# Designing an antibody against a GIY-YIG domain protein

This site mixes greasy side chains with acidic ones across helices, strands and loops. A binder has to cover the nonpolar patches without stripping water from charged groups that it cannot then satisfy. The target is a GIY-YIG domain-containing protein from Candidatus Marinimicrobia, possibly just one domain of it, and the binder is an antibody Fv.

Target: MKQGVVYILECSNGSFYTGVTNNLEERLNLHQRGLASKFTAGHRPVKLVWNSDEMNIDDTILLEKQIKGWRGEKKLALINEEYEKLPELARRYSFKNLNLSS

Starting design: VH: EVQLVESGAEVKKPGASVKVSCKASGYSSTNRSIHWVRQAPGQRLEWMGWIRGYDDKTKYSQKFQDRVTITRDTSASTAYMELSSLRSEDTAIYYCARVGLVFDPSEGILLPLGFAYWGQGTLVTVSS VL: QSALTQPASVSGSPGQSITISCTGTSSDVGRYLFLSWFQQHPGKAPKLMLYDVSKRASGVSSRFSGSKSGNTASLTISGLQAEDEADYYCSSPLGDSTYVFGGGTKLTVL

Modelled complex:
Amino acid sequence: MKQGVVYILECSNGSFYTGVTNNLEERLNLHQRGLASKFTAGHRPVKLVWNSDEMNIDDTILLEKQIKGWRGEKKLALINEEYEKLPELARRYSFKNLNLSS
Amino acid sequence: EVQLVESGAEVKKPGASVKVSCKASGYSSTNRSIHWVRQAPGQRLEWMGWIRGYDDKTKYSQKFQDRVTITRDTSASTAYMELSSLRSEDTAIYYCARVGLVFDPSEGILLPLGFAYWGQGTLVTVSS
Amino acid sequence: QSALTQPASVSGSPGQSITISCTGTSSDVGRYLFLSWFQQHPGKAPKLMLYDVSKRASGVSSRFSGSKSGNTASLTISGLQAEDEADYYCSSPLGDSTYVFGGGTKLTVL
């Protein structure tokens, strides 16, 4: 029913900020003006580098919690759409499990 | 919410080039990758290449790499596919498409959806 | 060289079930964990039906199901209806951010 997105900002110090919103354009404007988060206010300008598709708002909370805890290199793998580098998906690609006989 | 809108149909002569545009709208229009897929009449879908939203890195299928160029104008949320040295066998519908992502709450992971979003297609006709 | 092979056509009567296969070549079996299926009606863009082998896209009927065994993924359509008559494609990422499509299968509902 209610929809939202999870988003990632790249801050001026090279760090990543993860947030949720139901209005991404408005939220970005607040971040650039230093009115959204003390963390991003101190590291402006910020750049939107990733956002999810619209999804159930309750699920955005769960996903944001996960991404927020990720190390920078894992966030970057998501941003670059390098899904094979995400550990929870990499186990599905494992060549050890295929027992390649060729 | 996510929409991909392509430029109109084109008629070209052999040896010419065509440039098809794909404008994205919705929350993720400015930072996500765009793929290009073509389909000649009665033929299979063929993946041509993509441009990555974060850094504009491109990859092309080997079949098209010598003739295709994919670019992006981030200020206009628009990707372009240019195919040069056109031949009659390049007559096809050209689609832009985008890989979707879904959060699966039962597994607690993000899953790629495959090409969840497609443009309406652009017919390019190459004839003498 | 990875390729996805589908039968050129399948047919069935209203109410029956049919299965469309998508067979990978050589050692690509693991990559089919993200295998997708598309339905395409004439003059329309493809529509995503299944992703990750067996998961239904939003709004897709439970009559559509998917599975994988060995190098072969399968799309099964139960309770065939006239509107299911279309072309069906499988697709898979190749692990380097590139993609391949199967040759497509024309489904005829008799």
């Amino acid at each position: 029913m209610k929809q939202g997105v999870v988003y990632i900002l790249e801050c001026s110090n090279g760090s990543f900020y993860t947030g949720v919103t139901n209005n991404l354009e408005e939220r970005l404007n607040l971040h650039q003006r230093g009115l959204a988060s003390k963390f991003t206010a101190g590291h402006r300008p910020v750049k939107l580098v990733w956002n999810s598709d619209e999804m159930n708002i309750d699920d955005t909370i769960l996903l944001e919690k996960q991404i927020k805890g990720w190390r920078g290199e894992k966030k970057l793998a998501l941003i670059n759409e390098e899904y094979e580098k995400l550990p929870e998906l990499a186990r599905r690609y494992s060549f050890k499990n295929l027992n390649l006989s060729s | 919410e996510v929409q991909l809108v392509e430029s109109g149909a084109e008629v070209k002569k052999p040896g010419a080039s065509v440039k098809v545009s794909c404008k994205a709208s919705g929350y993720s229009s400015t930072n996500r990758s765009i793929h290009w897929v073509r389909q000649a009449p009665g033929q299979r879908l063929e993946w041509m290449g993509w441009i990555r939203g974060y850094d504009d890195k491109t990859k092309y299928s080997q079949k098209f790499q010598d003739r295709v160029t994919i670019t992006r104008d981030t200020s206009a949320s628009t990707a372009y596919m240019e195919l040069s040295s056109l031949r009659s066998e390049d007559t096809a519908i050209y689609y832009c498409a985008r890989v979707g992502l879904v959060f699966d709450p039962s597994e607690g992971i993000l899953l790629p959806l495959g090409f969840a979003y497609w443009g309406q297609g652009t017919l390019v006709t190459v004839s003498s | 060289q990875s390729a996805l092979t589908q039968p050129a056509s399948v047919s069935g009567s209203p109410g029956q079930s049919i299965t469309i296969s998508c067979t990978g070549t050589s050692s690509d079996v693991g990559r089919y964990l993200f295998l997708s299926w598309f339905q395409q009606h004439p003059g329309k863009a493809p529509k995503l039906m299944l992703y990750d082998v067996s998961k239904r896209a939003s709004g897709v009927s439970s009559r559509f199901s998917g599975s994988k065994s060995g190098n072969t993924a399968s799309l099964t359509i139960s309770g065939l209806q006239a509107e299911d008559e279309a072309d069906y494609y499988c697709s898979s990422p190749l692990g380097d951010s590139t993609y391949v499509f199967g040759g497509g299968t024309k489904l005829t509902v008799l």

All structures and outcomes here are predictions, with no measured affinity behind them. Numbering runs sequentially along each chain rather than following an antibody scheme. Binder residues are marked heavy or light, and unmarked residues are the target's. Each round modifies the working design, the best so far, and is compared with it.

## Round 1: light L33T

Q: What does a small polar side chain do in CDR-L1?

A: The change is predicted to be neutral and is not kept. The leucine only grazes R92 and Y93, whereas threonine hydrogen-bonds to R91. Light Y32 and F34 reach E84, but heavy N31 leaves V49.

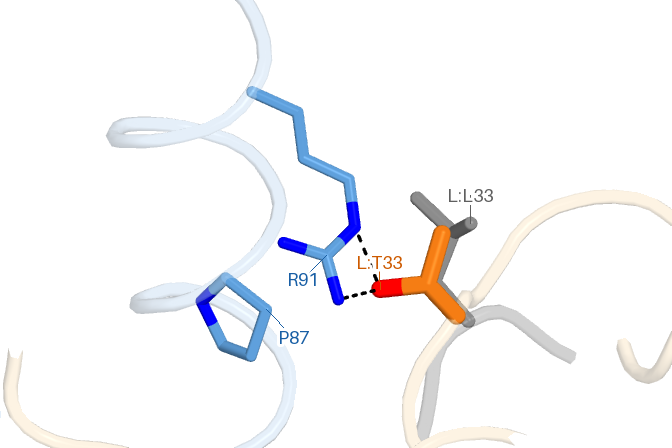
Light L33T near P87 and R91, with the old binder overlaid on the new pose, the old side chain gray, the new one orange and target residues blue. These views use one predicted model apiece and draw its polar contacts as dashes; a bond that most other predictions lack is treated as absent in the text.

## Round 2: heavy L110V, light S27V, light D52Y

Q: How do changes in CDR-H3, L1 and L2 combine?

A: The variant is a poorer predicted binder and is dropped. Heavy L110 spans W50, L63 and L78, while the shorter valine reaches only L63. Light D52Y trades a salt bridge with R92 for contact with P87, and light 27 stays off the target. The pose shifts, and heavy E107 also loses R92. Either the lost nonpolar cover or the lost charge pairs could be responsible.

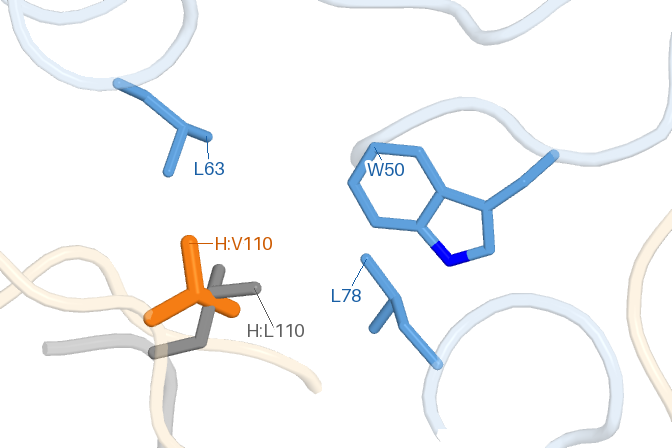
Heavy L110V with W50, L63 and L78.

## Round 3: heavy T30S, light G30E, light F34Y

Q: What follows from these changes in CDR-H1 and L1?

A: They are predicted to be tolerated, without gain, so the working design stands. Light Y34 retains the phenylalanine's contact with L89, adds Y83 and E84, and hydrogen-bonds to the Y83 backbone. Losing the heavy E107 salt bridge to R92 may offset this. Heavy 30 makes no lasting contact, and light E30 only brushes F95.

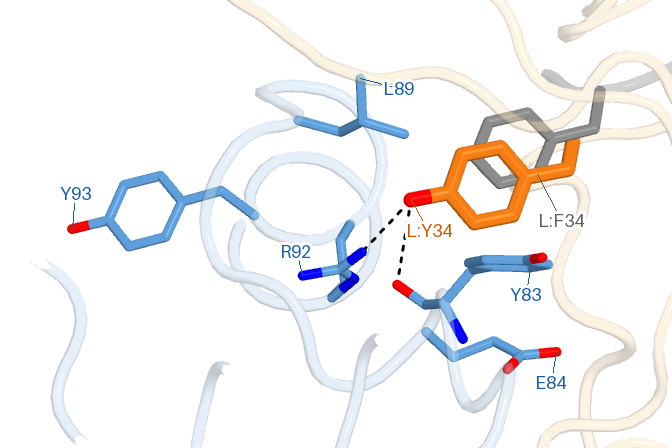
Light F34Y with Y83, E84 and L89.

## Round 4: heavy S28T, S33Q, G100V

Q: How do larger side chains fare in CDR-H1 and H3?

A: The variant scores level with the working design and is set aside. Heavy Q33 replaces the serine's hydrogen bonds to E81 with one to the N80 backbone, while still resting against E81. Heavy 28 and 100 remain marginal. The pose shifts, separating heavy Y27 from V5 and L24, and heavy L101 from W50.

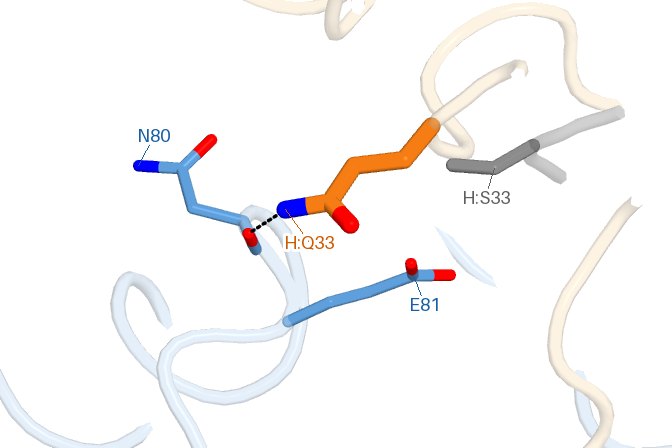
Heavy S33Q with N80 and E81.

## Round 5: heavy Y27H

Q: What happens with a smaller, more polar ring in CDR-H1?

A: The predicted effect is neutral, and tyrosine stays. Histidine gives up V5, L24 and a backbone hydrogen bond to N51, but hydrogen-bonds to E54. Heavy L110 also loses L78. This position appears to accept either nonpolar or polar contact.

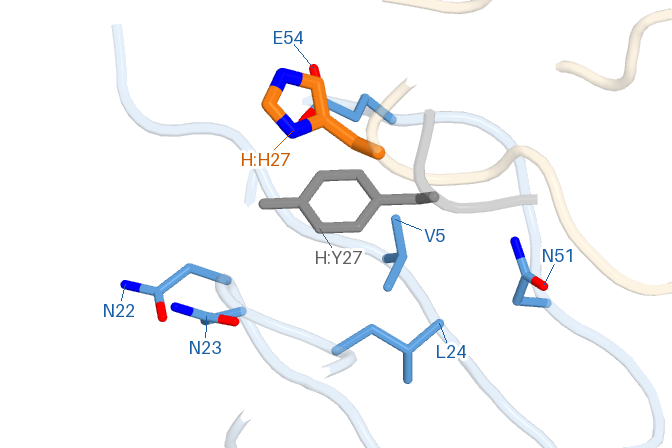
Heavy Y27H with V5, L24, N51 and E54.

## Round 6: heavy P105A

Q: Does CDR-H3 depend on this proline?

A: Alanine is predicted to be tolerated, though it brings no gain and is not adopted. Proline lies against D59, which alanine scarcely reaches. Neither that contact nor the ring's rigidity seems essential.

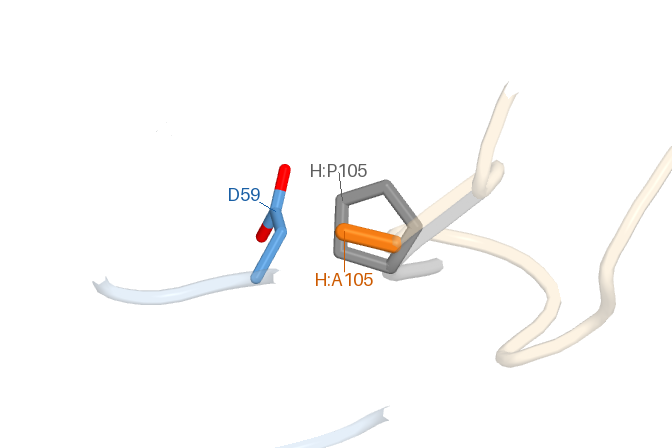
Heavy P105A beside D59.

## Round 7: heavy G100S, L101F, E107D

Q: What do these substitutions within CDR-H3 do?

A: Together they are predicted to destabilize the complex and are discarded. Heavy S100 gains a hydrogen bond to D53. Heavy F101 still contacts W50 and Y83 but lacks the leucine's backbone hydrogen bond to D53, and heavy D107 preserves the R92 salt bridge. The pose shifts, perhaps to fit the bulkier ring, though no single change can be blamed.

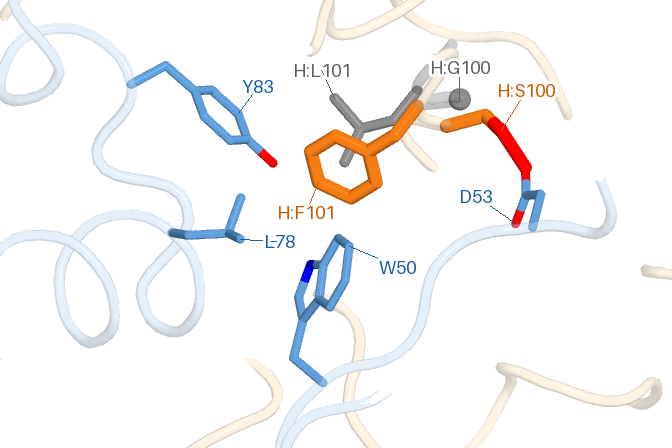
Heavy L101F and G100S with W50, D53 and Y83.

## Round 8: heavy R52D

Q: What does reversing a charge in CDR-H2 do?

A: The change is predicted to be beneficial and enters the working design. Aspartate keeps the contact with N80 but loses the arginine's salt bridge to E82. The contacts do not explain the gain, although they suggest that this bridge is dispensable.

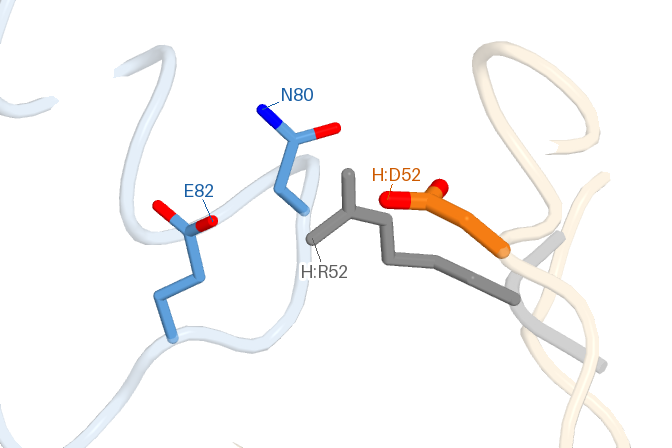
Heavy R52D with N80 and E82.

## Round 9: heavy I109R, heavy L110H, light Y32F

Q: How do polar residues in CDR-H3 fare alongside a lost hydroxyl in CDR-L1?

A: The variant scores below the working design and is dropped. Heavy I109 lies against E88 and R92, whereas arginine merely skims Q66. Heavy H110 keeps L63 but loses L78, and light 32 is out of contact either way. Heavy E107 loses R92, while heavy R32 gains D53 and E81. Polar groups may suit this leucine-rich surface poorly.

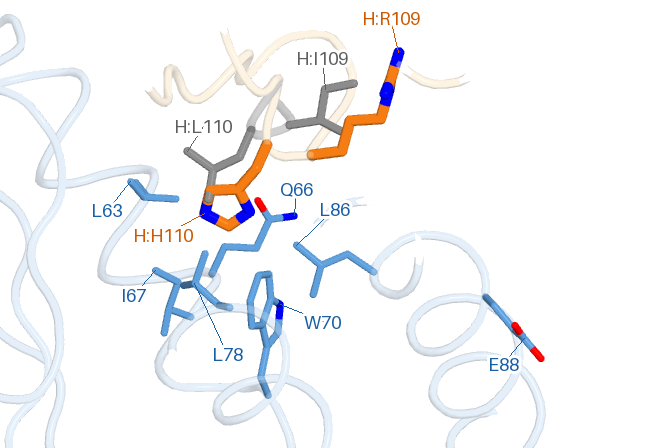
Heavy L110H and I109R with L63, Q66, L78 and E88.

## Round 10: heavy Y54F, G100K, L111F

Q: What results from these changes in CDR-H2 and H3?

A: They are predicted to be strongly deleterious and are rejected. Without its hydroxyl, heavy 54 loses the hydrogen bond to E10. It also leaves L76, keeping V49 and I79. Heavy K100 forms no salt bridge with nearby D53, heavy F111 loses the leucine's faint contacts, and heavy D52 leaves N80. The missing hydroxyl is a plausible cause, but so is crowding where lysine replaces glycine.

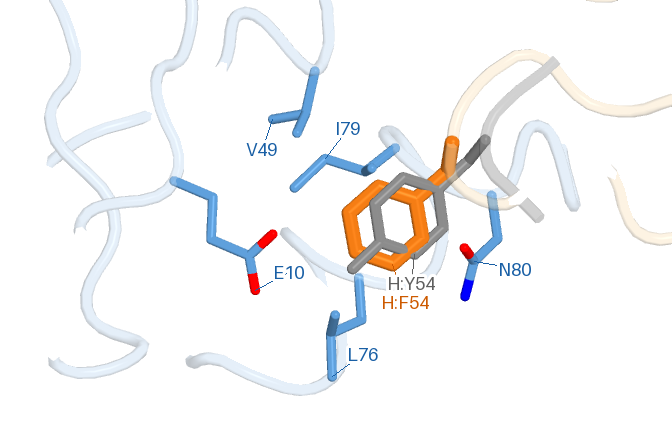
Heavy Y54F with E10, V49, L76 and I79.

## Round 11: heavy S33R, light D28N, light G95D

Q: What comes of altering charges in CDR-H1, L1 and L3?

A: The set is predicted to be neutral and is not carried forward. Heavy R33 keeps the backbone hydrogen bond to E81 and bonds to the N80 backbone, but forms no salt bridge despite its acidic neighbor. Neither new light residue makes steady contact. Heavy P112 gains L89, while heavy D52 loses N80 and light L33 loses Y93.

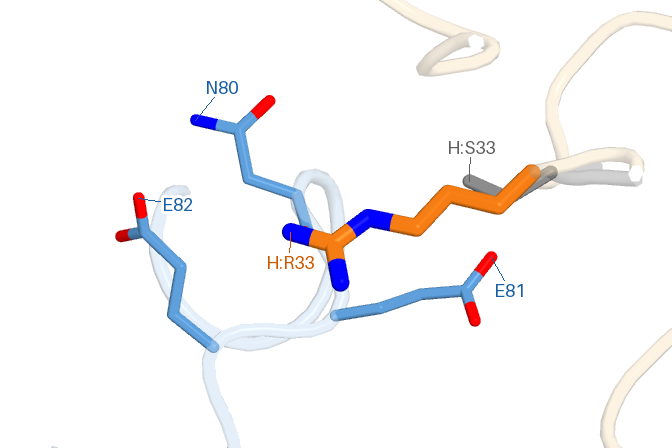
Heavy S33R with N80, E81 and E82.

## Round 12: heavy R32N

Q: How much does this CDR-H1 arginine matter?

A: Asparagine scores about the same, so arginine remains. The hydrogen bond to the N51 backbone disappears, leaving only a glancing contact with E81. That bond apparently contributes little here.

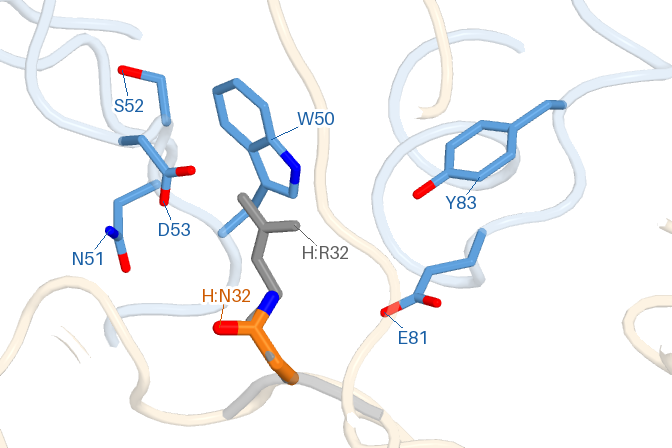
Heavy R32N with N51, D53 and E81.

## Round 13: heavy F103R

Q: What happens when a charge replaces an aromatic ring in CDR-H3?

A: The swap is predicted to be tolerated, with no advantage, and is not kept. Phenylalanine covers M55, D59, L62 and L63. Arginine loses M55 but retains the others and forms a salt bridge with D59, while heavy R32 and L101 gain bonds to D53. Its long hydrocarbon stem probably substitutes for part of the ring.

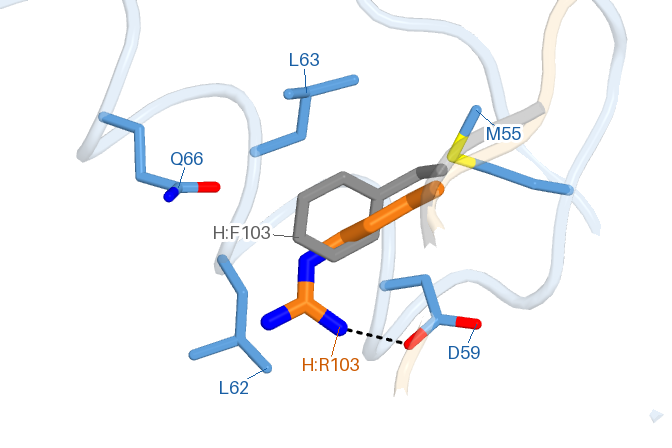
Heavy F103R with M55, D59, L62 and L63.

## Round 14: heavy F103Y, heavy I109L, light D96L

Q: How do two conservative CDR-H3 swaps combine with removing an acid from CDR-L3?

A: The predicted result is neutral, leaving the working design unchanged. Heavy Y103 loses L62, and heavy L109 keeps E88 but loses R92. Light L96 gains a backbone hydrogen bond to E84, and light S97 bonds to the E81 backbone. These gains and losses may cancel.

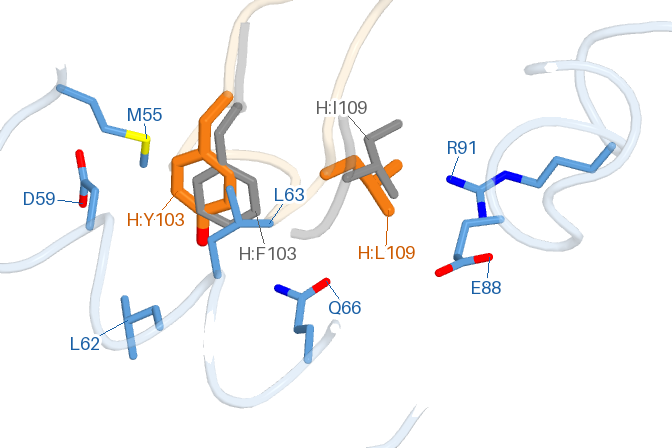
Heavy F103Y and I109L with M55, L62, L63 and E88.

## Round 15: heavy Y54E, E107K, L110F

Q: What follows from a new acid in CDR-H2, plus a charge reversal and a ring in CDR-H3?

A: The combination is predicted to be severely damaging and is discarded. No reliable pose emerges, so the new contacts are unknown. Judging from the old ones, heavy E54 would face acidic E10, heavy K107 would face basic R92, and heavy F110 might crowd L63 and L78. Any of these could contribute.

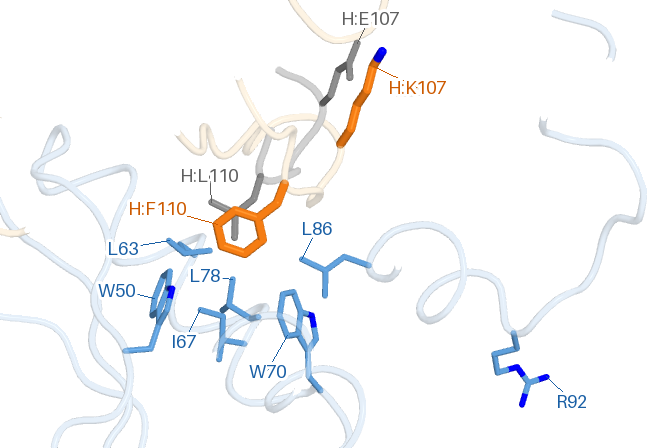
Heavy L110F and E107K with L63, L78 and R92.

## Round 16: heavy R98Y, heavy P105V, light G95R

Q: What do these changes in CDR-H3 and L3 achieve?

A: They are predicted to be neutral and are left behind. Heavy Y98 gives up the arginine's salt bridge to D53, but heavy R32 forms one, possibly compensating. Heavy V105 contacts D59 as proline does, and light R95 gets no real hold on E84.

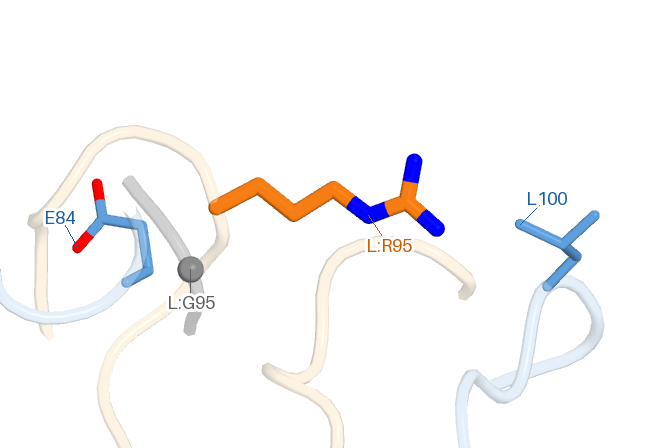
Light G95R with E84 and L100.

## Round 17: heavy S33M, heavy D52R, light P93L

Q: How does restoring the CDR-H2 arginine work with new hydrophobic residues in CDR-H1 and L3?

A: The variant is a better predicted binder and becomes the working design. Heavy M33 replaces the serine's side-chain hydrogen bond with packing against E81, keeping the backbone bond. Heavy R52 hydrogen-bonds to N80 and regains the E82 salt bridge. Light L93 just reaches Y83 and E84. Elsewhere, heavy R32 gains D53, heavy P112 gains L89, and light G30 bonds to N97 through the backbones. Since aspartate beats arginine at heavy 52 in round 8, the benefit may come from the accompanying changes or depend on them.

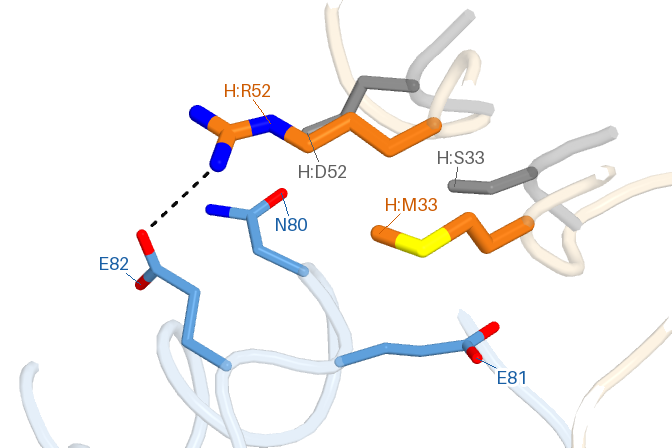
Heavy D52R and S33M with N80, E81 and E82.

## Round 18: heavy N31V, P105A, G108M

Q: How do these nonpolar substitutions fare in CDR-H1 and H3?

A: They are predicted to be advantageous and are all kept. Heavy V31 extends the asparagine's contact with V49 to L48 and W50. Heavy M108 adds L62 while preserving the glycine's backbone hydrogen bond to Q66, and heavy 105 stays marginal at D59. Heavy I109 exchanges R92 for E88 and L89, and light L93 settles against Y83. Wider nonpolar coverage is a likely explanation, though neither valine nor methionine is tested alone.

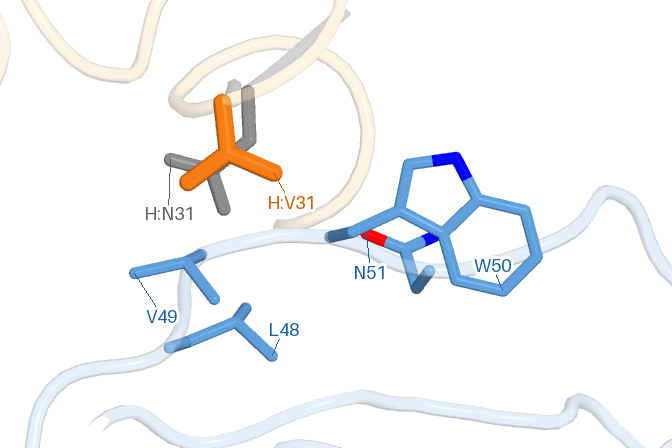
Heavy N31V with L48, V49 and W50.

## The resulting design

Round 18 gives the best design overall, a far better predicted binder than the start, with a confidently modelled interface. It carries heavy N31V, S33M, P105A and G108M and light P93L, with heavy 52 back to arginine. Its light chain also contacts the target's Y93 to N97 stretch extensively, which cannot be traced to one change.

Sequence: VH: EVQLVESGAEVKKPGASVKVSCKASGYSSTVRMIHWVRQAPGQRLEWMGWIRGYDDKTKYSQKFQDRVTITRDTSASTAYMELSSLRSEDTAIYYCARVGLVFDASEMILLPLGFAYWGQGTLVTVSS VL: QSALTQPASVSGSPGQSITISCTGTSSDVGRYLFLSWFQQHPGKAPKLMLYDVSKRASGVSSRFSGSKSGNTASLTISGLQAEDEADYYCSSLLGDSTYVFGGGTKLTVL

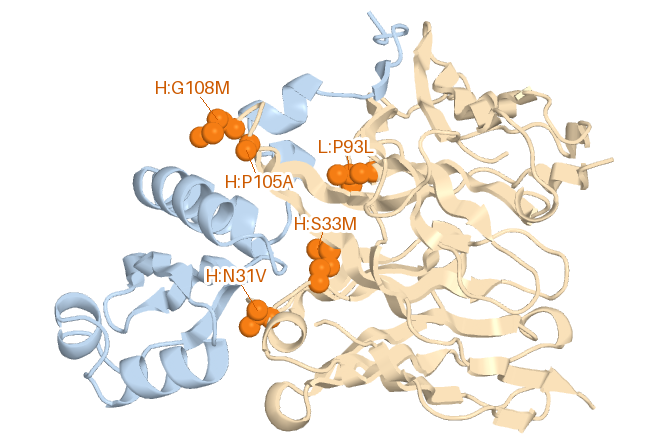
The whole final complex, with the target pale blue, the binder pale orange and side chains that differ from the start as orange spheres.

## What this target wants

The predictions favor nonpolar cover from the heavy chain: V31 on the L48 to W50 strand, L101 on W50 and Y83, M108 on L62, and L110 on L63 and L78. Heavy 103 accepts several large side chains over D59 and L63, and heavy 109 accepts isoleucine or leucine beside E88. Light F34 covers L89.

The favored polar contacts are heavy Y54 with E10, and acidic heavy E107 and light D52 with R92. Heavy 33 keeps a backbone hydrogen bond to E81 with serine, arginine or methionine. Heavy 27, 32 and 105 show some freedom, and the preferred charge at heavy 52 may depend on its neighbors.

The predictions argue against replacing heavy Y54 or L110, enlarging heavy L101, putting lysine at heavy 100, or facing E10 or R92 with a like charge, although all these warnings come from combined changes. An extra hydrogen bond or salt bridge does not by itself ensure better predicted binding.